The target is an acyl carrier protein from Actinomycetes.

Target sequence: MTSDGTLTARLTRIWESALGLDDIEPSENFLDLGGDSMTATTVIAGIRGEFGVALPLRALFDHPTVAELAEVVAAARPSAVAAGSALKEDR

Starting binder: NSMTRKERRRRRYIDRFSKAAERVIAMYLDAVKAAGGPGKENKEEFAREMNLVGADFIKGIKQ

Here is the predicted structure of the unmutated complex.
């Protein structure tokens, strides 16, 4: 069973839905899997809907694996950790 | 009946392009907001993204 609720697992589902595939490994390249710019828009829209993160299409092509893109999404999320860091800055 | 199936596949393909273009426009609007308002956004990236979607669409229409 793949981990549910992890960023990587949720992102993998977005990719699988967009590409019409299953069992995508986190190290597989979007273009090698048959992705194109139209499919990429589906992925980016899915990320916005799932995580509230607005990424340009370029982000997917610059970080073309689920593992890489998951790191970009994690860094862009307004998380409790990011909010905590901002509050800490007050000191 | 096969003609109907072909026509349905073609309409779905055109719809995928329409949806993709709509998403690029939505991404542009997000970029305007992120850049702090109109006129500061990366218009070149928007144009590039729309061109990519259009090129792939044309590729798929050509049998």

Every structure and outcome here is predicted by computation and judged at the interface, not measured.

## Candidate 1: positions 16 and 49

Binder R16 only grazes target M38, while E49 rests against target L57 and hydrogen-bonds to its backbone. What happens with R16→I and E49→F?

Result: The candidate ranks worse, so the start remains the working design. Its placement on the target is uncertain, but one plausible cost is that a phenylalanine side chain cannot make the glutamate's hydrogen bond.

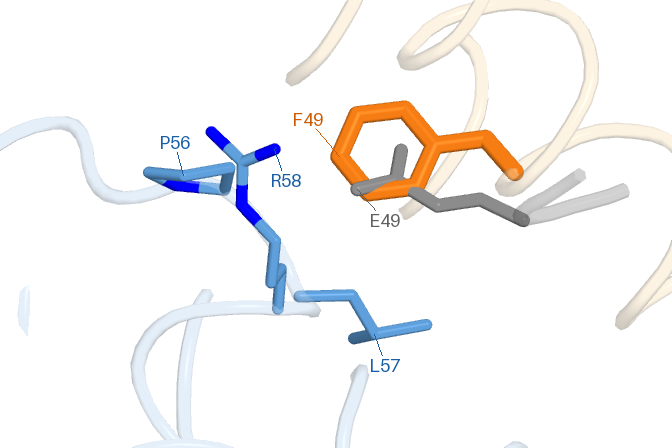
E49→F overlaid on the earlier pose near target P56, L57 and R58, with the old side chain gray, the new one orange and the target's residues blue. Each close-up shows one of several predicted models, with close polar atoms joined by dashes; the discussion ignores those that don't recur across predictions.

## Candidate 2: positions 45 and 56

Binder E45 brushes target P56 and R58. D56 hydrogen-bonds to target S37 but lies against the similarly charged D36. How do E45→D and D56→H fare?

Result: Computed binding goes down, and no reliable arrangement emerges. Easing the charge repulsion may not repay disturbing the bonds to target S37.

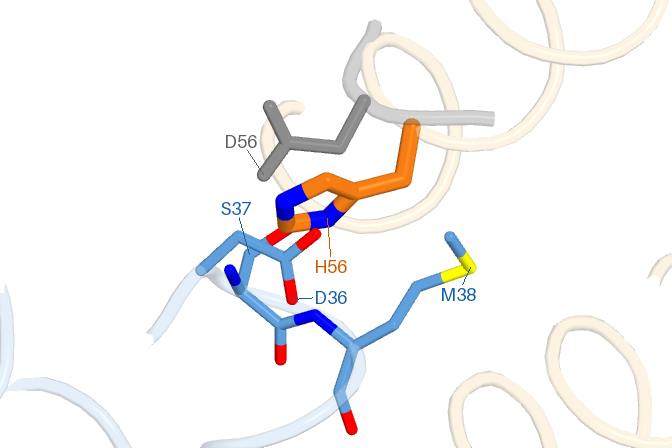
D56→H overlaid on the earlier pose, beside target D36, S37 and M38.

## Candidate 3: positions 27 and 52

In the binder's first helix, M27 nestles against target I44, P56 and L57. In the second, the backbone of L52 hydrogen-bonds to target S37. What do M27→E and L52→I do?

Result: This pair ranks worse, with no dependable contacts to inspect. Putting a charge against a hydrophobic patch is probably costly, though the isoleucine may contribute.

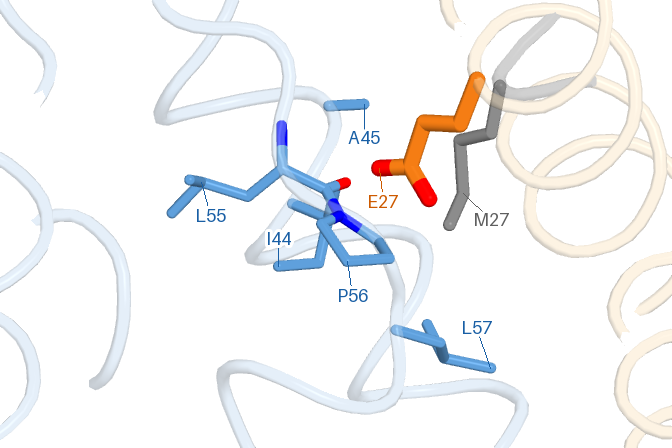
M27→E overlaid on the earlier pose, near target I44, P56 and L57.

## Candidate 4: positions 23 and 30

Binder R23 lies across target T41, T42 and A45, hydrogen-bonding to T42. D30 touches target A54 and forms a salt bridge with target R48. Where do R23→I and D30→E lead?

Result: The candidate ranks better and becomes the working design. I23 keeps target T41 and A45 but loses T42, and E30 keeps only the salt bridge. These contacts do not explain the gain.

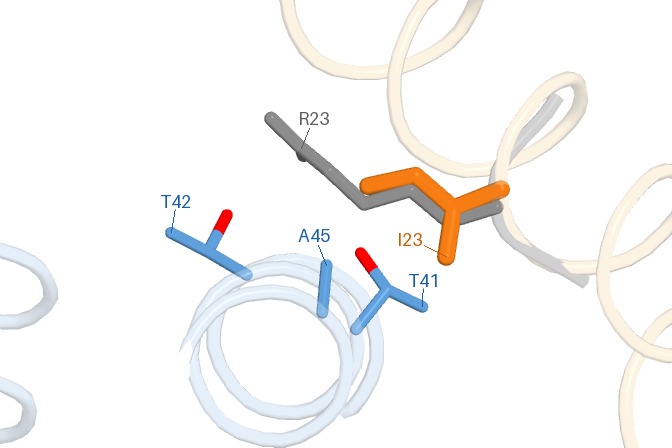
R23→I beside target T41, T42 and A45.

## Candidate 5: positions 23 and 45

Binder I23 sits against target T41 and A45, and E45 now forms a salt bridge with target R58. What if both shrink, through I23→V and E45→D?

Result: Computed binding drops sharply. The complex is not modelled with confidence, but the shorter side chains may fail to reach their partners.

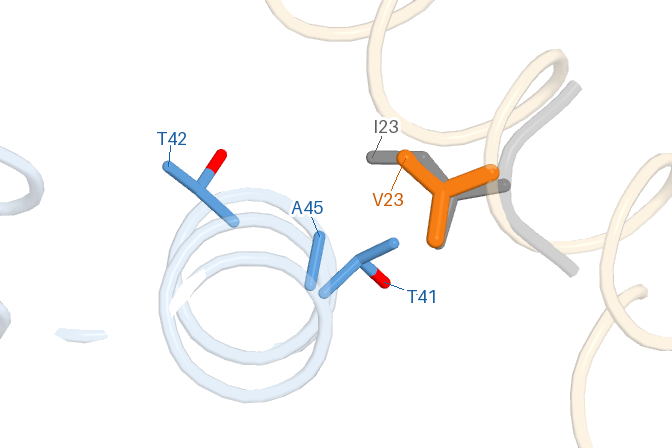
I23→V beside target T41, T42 and A45.

## Candidate 6: positions 30 and 56

Binder E30 pairs with target R48, and D56 bonds to target S37 beside D36. What comes of E30→D with D56→L?

Result: It ranks far worse, and its position is unresolved. Leucine's side chain cannot hydrogen-bond to target S37, a likely cost that this pair does not isolate.

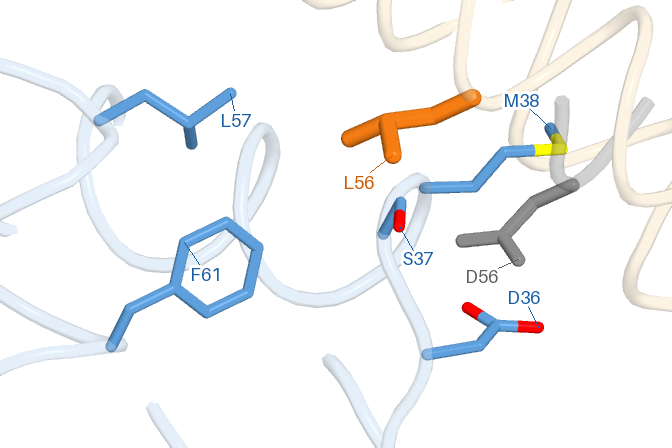
D56→L near target D36, S37, M38, L57 and F61.

## Candidate 7: positions 16 and 53

In the working design, R16 makes a salt bridge with target D36 and a hydrogen bond to target T39. Binder V53 touches target S37 and bonds to it through its own backbone. How about R16→Y and V53→I?

Result: Computed binding falls a long way. No trustworthy pose results, but tyrosine lacks the positive charge that complements target D36, which may account for the loss.

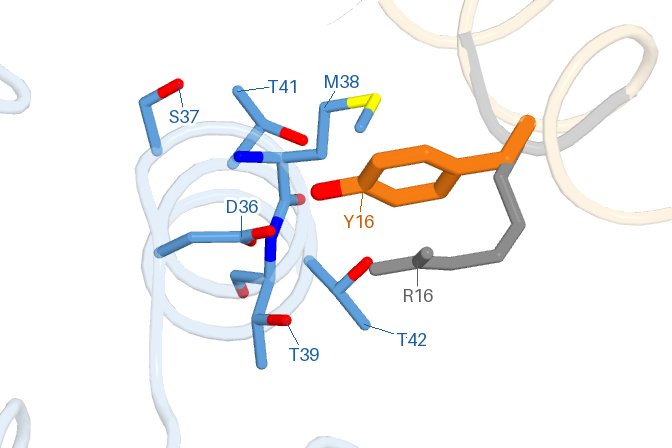
R16→Y overlaid on the earlier pose, near target D36, M38 and T39.

## Candidate 8: positions 23 and 39

Binder I23 contacts target T41 and A45, while G39, in a binder loop, has no lasting contact. What follows from I23→R and G39→T?

Result: Computed binding goes up, and both swaps join the working design. R23 regains its packing and hydrogen bond with target T42, the new threonine finds no steady partner, and D56 stops packing against target D36. The restored bond may help, but candidate 4 improves while losing it, so the credit is unsettled.

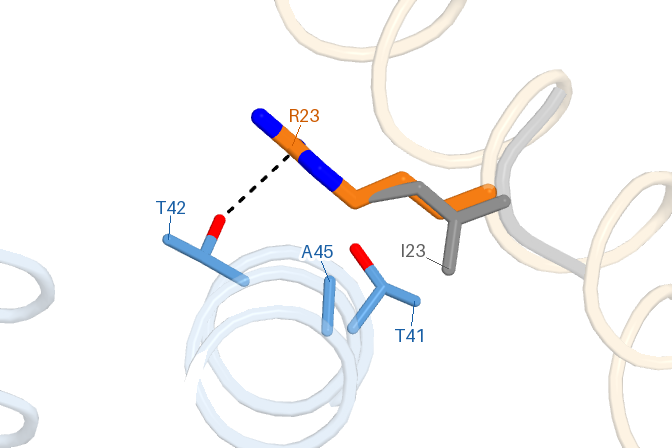
I23→R beside target T41, T42 and A45.

## Candidate 9: positions 13 and 30

Binder Y13 leans on target M38, and E30 pairs with target R48. Which way do Y13→L and E30→D move the design?

Result: The candidate ranks far worse and cannot be placed reliably. Both side chains get smaller, but no contacts are available to explain the drop.

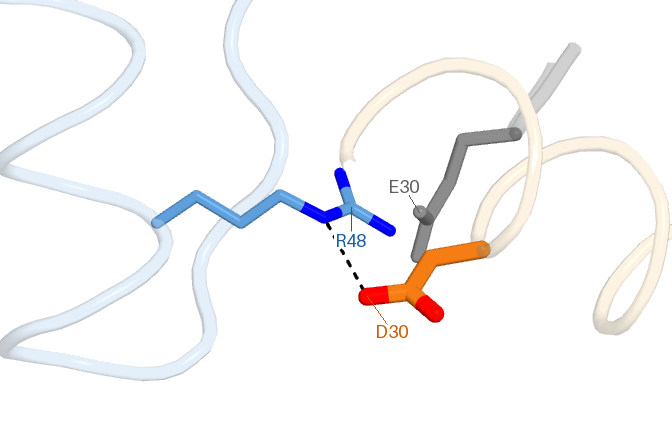
E30→D beside target R48.

## Candidate 10: positions 13 and 57

Binder Y13 rests on target M38, which F57 only skims. What if Y13→L is paired with F57→L?

Result: This combination ranks better and is carried forward. Both leucines make only faint contact with target M38, but binder V53 now packs against it. Removing the rings may let the methionine settle differently, though neither swap is tested alone.

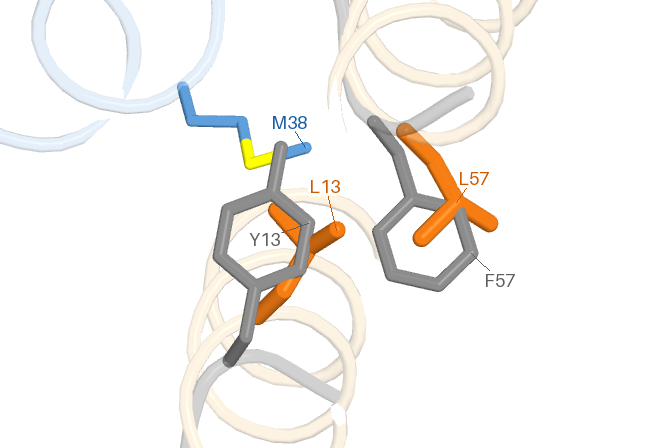
Y13→L and F57→L around target M38.

## Candidate 11: positions 53 and 56

Binder V53 now touches target S37 and M38, and D56 still hydrogen-bonds to S37. What is the effect of V53→L and D56→L?

Result: Computed binding goes down steeply, leaving the pose in doubt. As in candidate 6, losing the aspartate's hydrogen bonds is a reasonable suspect.

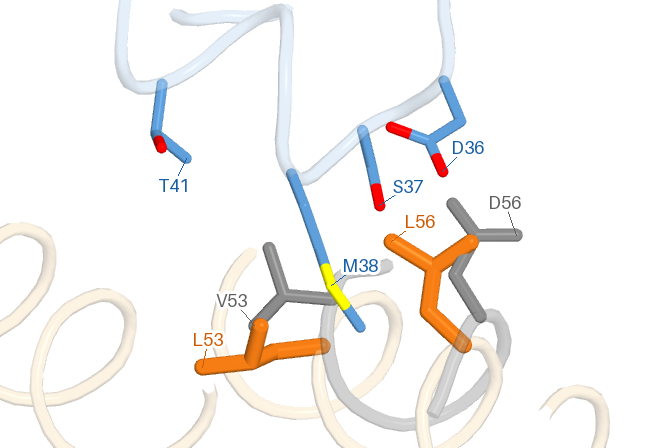
V53→L and D56→L overlaid on the earlier pose, near target D36, S37, M38 and T41.

## Candidate 12: positions 23 and 53

Binder R23 lies on target T41 and bonds to T42, while V53 meets target S37 and M38. How do R23→V and V53→H compare?

Result: They rank far worse, without a credible docking. Valine cannot supply arginine's hydrogen bond, and a polar ring may fit poorly beside target M38.

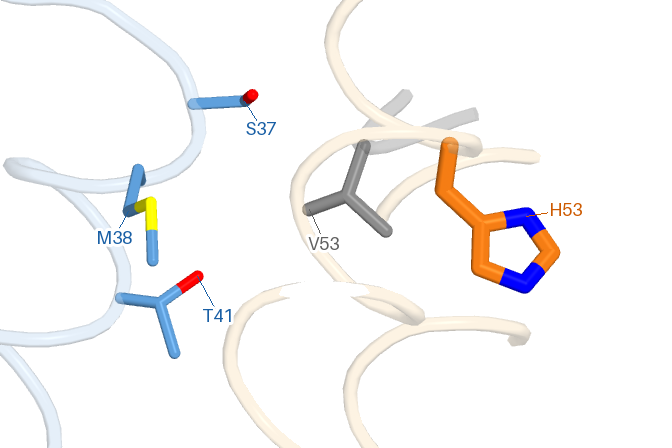
V53→H beside target S37, M38 and T41.

## Candidate 13: positions 49 and 57

Binder E49 bonds to the backbone of target L57, and the binder's own L57 grazes target M38. What do E49→L and L57→V bring?

Result: A large fall in computed binding follows. The new contacts are uncertain, but as in candidate 1, position 49 loses its hydrogen-bonding group, which may matter.

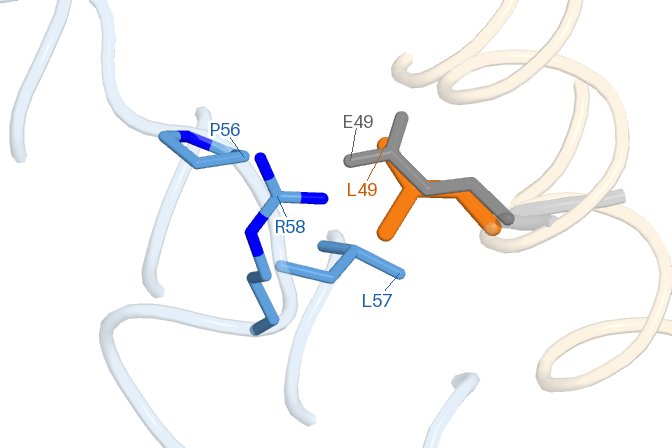
E49→L overlaid on the earlier pose, near target P56, L57 and R58.

## Candidate 14: positions 56 and 57

Binder D56 bonds to target S37 close to the negative D36, and binder L57 hardly reaches target M38. What happens with D56→S and L57→I?

Result: The design ranks far worse, with no settled placement. Serine is polar and avoids the repulsion, but it may be too short to reproduce the aspartate's bonds.

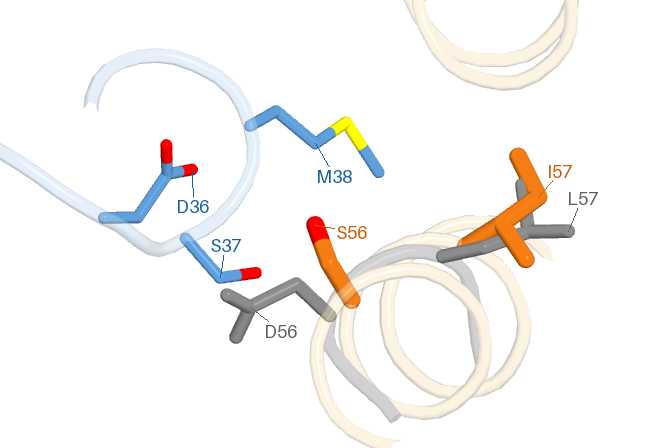
D56→S and L57→I overlaid on the earlier pose, near target D36, S37 and M38.

## Candidate 15: positions 16 and 52

Binder R16 pairs with target D36, lies on M38 and bonds to T39. The backbone of binder L52 bonds to target S37. Where do R16→G and L52→M land?

Result: Computed binding goes far down. M52 keeps the backbone bond and adds packing against target S37 and F61, but G16 merely brushes M38. Losing the arginine's contacts probably outweighs the added packing, and glycine may also loosen the helix.

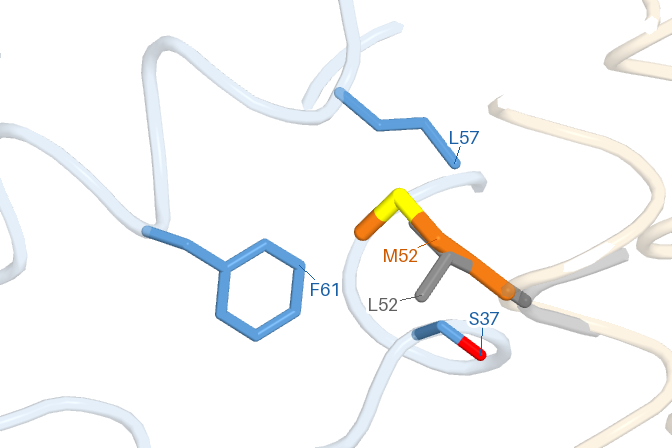
L52→M beside target S37, L57 and F61.

## Candidate 16: positions 31 and 52

Binder A31 has no consistent partner, and L52 bonds to target S37 through its main chain. What about A31→K and L52→A?

Result: This candidate ranks far worse, and its pose is unreliable. Alanine could make the same backbone bond, so the known contacts leave the loss unexplained.

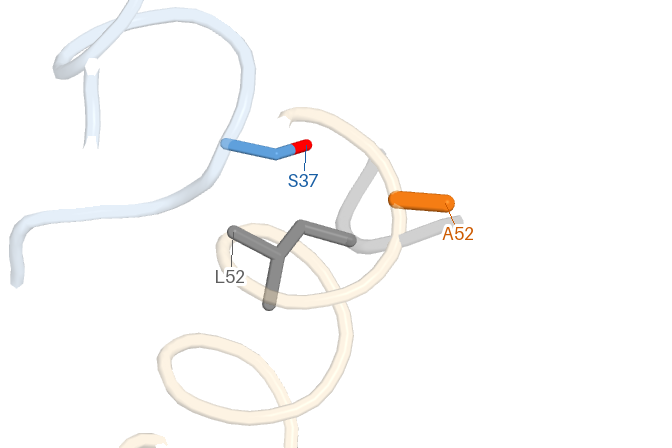
L52→A beside target S37.

## Candidate 17: positions 45 and 56

Binder E45 touches target P56 and pairs with target R58, while D56 bonds to target S37. How do E45→Y and D56→Y perform?

Result: Computed binding is much lower, with no convincing complex. Bulky neutral rings probably forfeit the salt bridge and disturb the bonding at target S37.

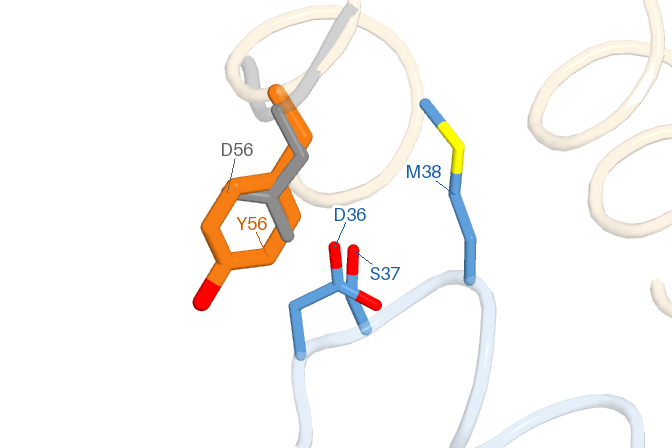
D56→Y overlaid on the earlier pose, near target D36, S37 and M38.

## Candidate 18: positions 30 and 53

Binder E30 lies against target R48 in a salt bridge, and V53 contacts target S37 and M38. What do E30→D and V53→I do together?

Result: The candidate ranks better, and both swaps are kept. D30 holds the salt bridge, while I53 keeps valine's packing partners and regains a backbone hydrogen bond to target S37. The slightly larger side chain may fit more snugly. Each swap also appears in a far worse candidate, so the accompanying residues seem to matter.

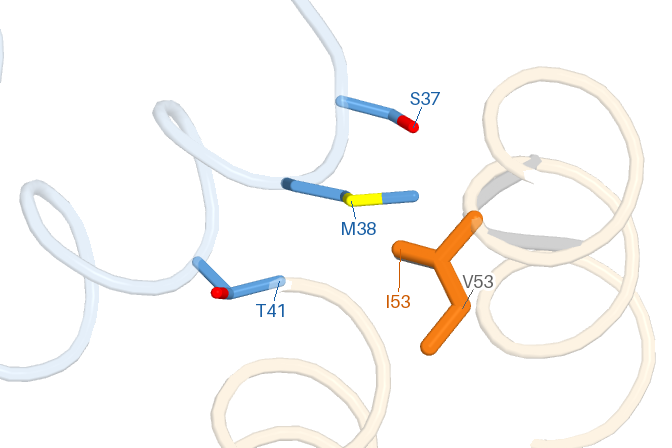
V53→I beside target S37, M38 and T41.

## What the predictions favor

Candidate 18 is the best design overall and ranks far better than the start, from which it differs by Y13→L, G39→T, V53→I and F57→L.

Final binder: NSMTRKERRRRRLIDRFSKAAERVIAMYLDAVKAAGGPTKENKEEFAREMNLIGADLIKGIKQ

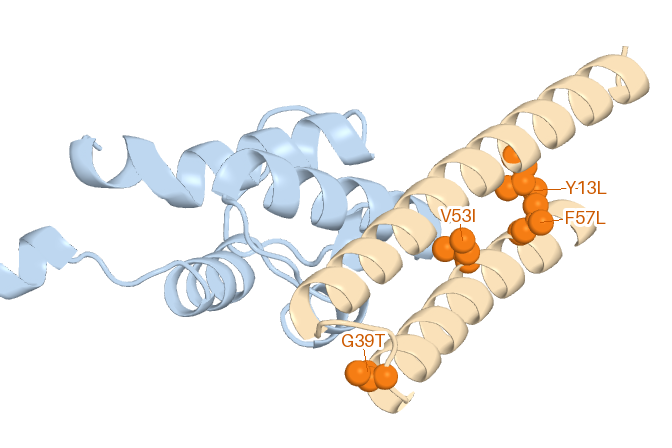
The whole final complex, with the target pale blue, the binder pale orange and side chains that differ from the start as orange spheres.

Because the swaps come in pairs, each preference is an inference. The predictions favor hydrophobic packing, with binder F17, A20 and I53 around target M38, and binder M27 against target I44, P56 and L57. Position 53 suits valine or isoleucine, and leucines serve at 13 and 57 when they come together.

Around this packing, they favor complementary charges: binder R16 with target D36, binder E45 with target R58, and an acid at position 30 with target R48, its preferred length depending on context. Hydrogen bonds join binder E49 to the backbone of target L57, and binder D56 and the backbone at 52 and 53 to target S37. Binder R23 bonds to target T42, although isoleucine is also tolerated at 23.

The predictions disfavor candidates that remove R16, shorten or neutralize E45, make position 49 hydrophobic, or put an acid at 27 or valine at 23. Every candidate that replaces L52 or D56 also ranks lower. D56 sits beside a like charge, yet its hydrogen bonds appear to be worth that price.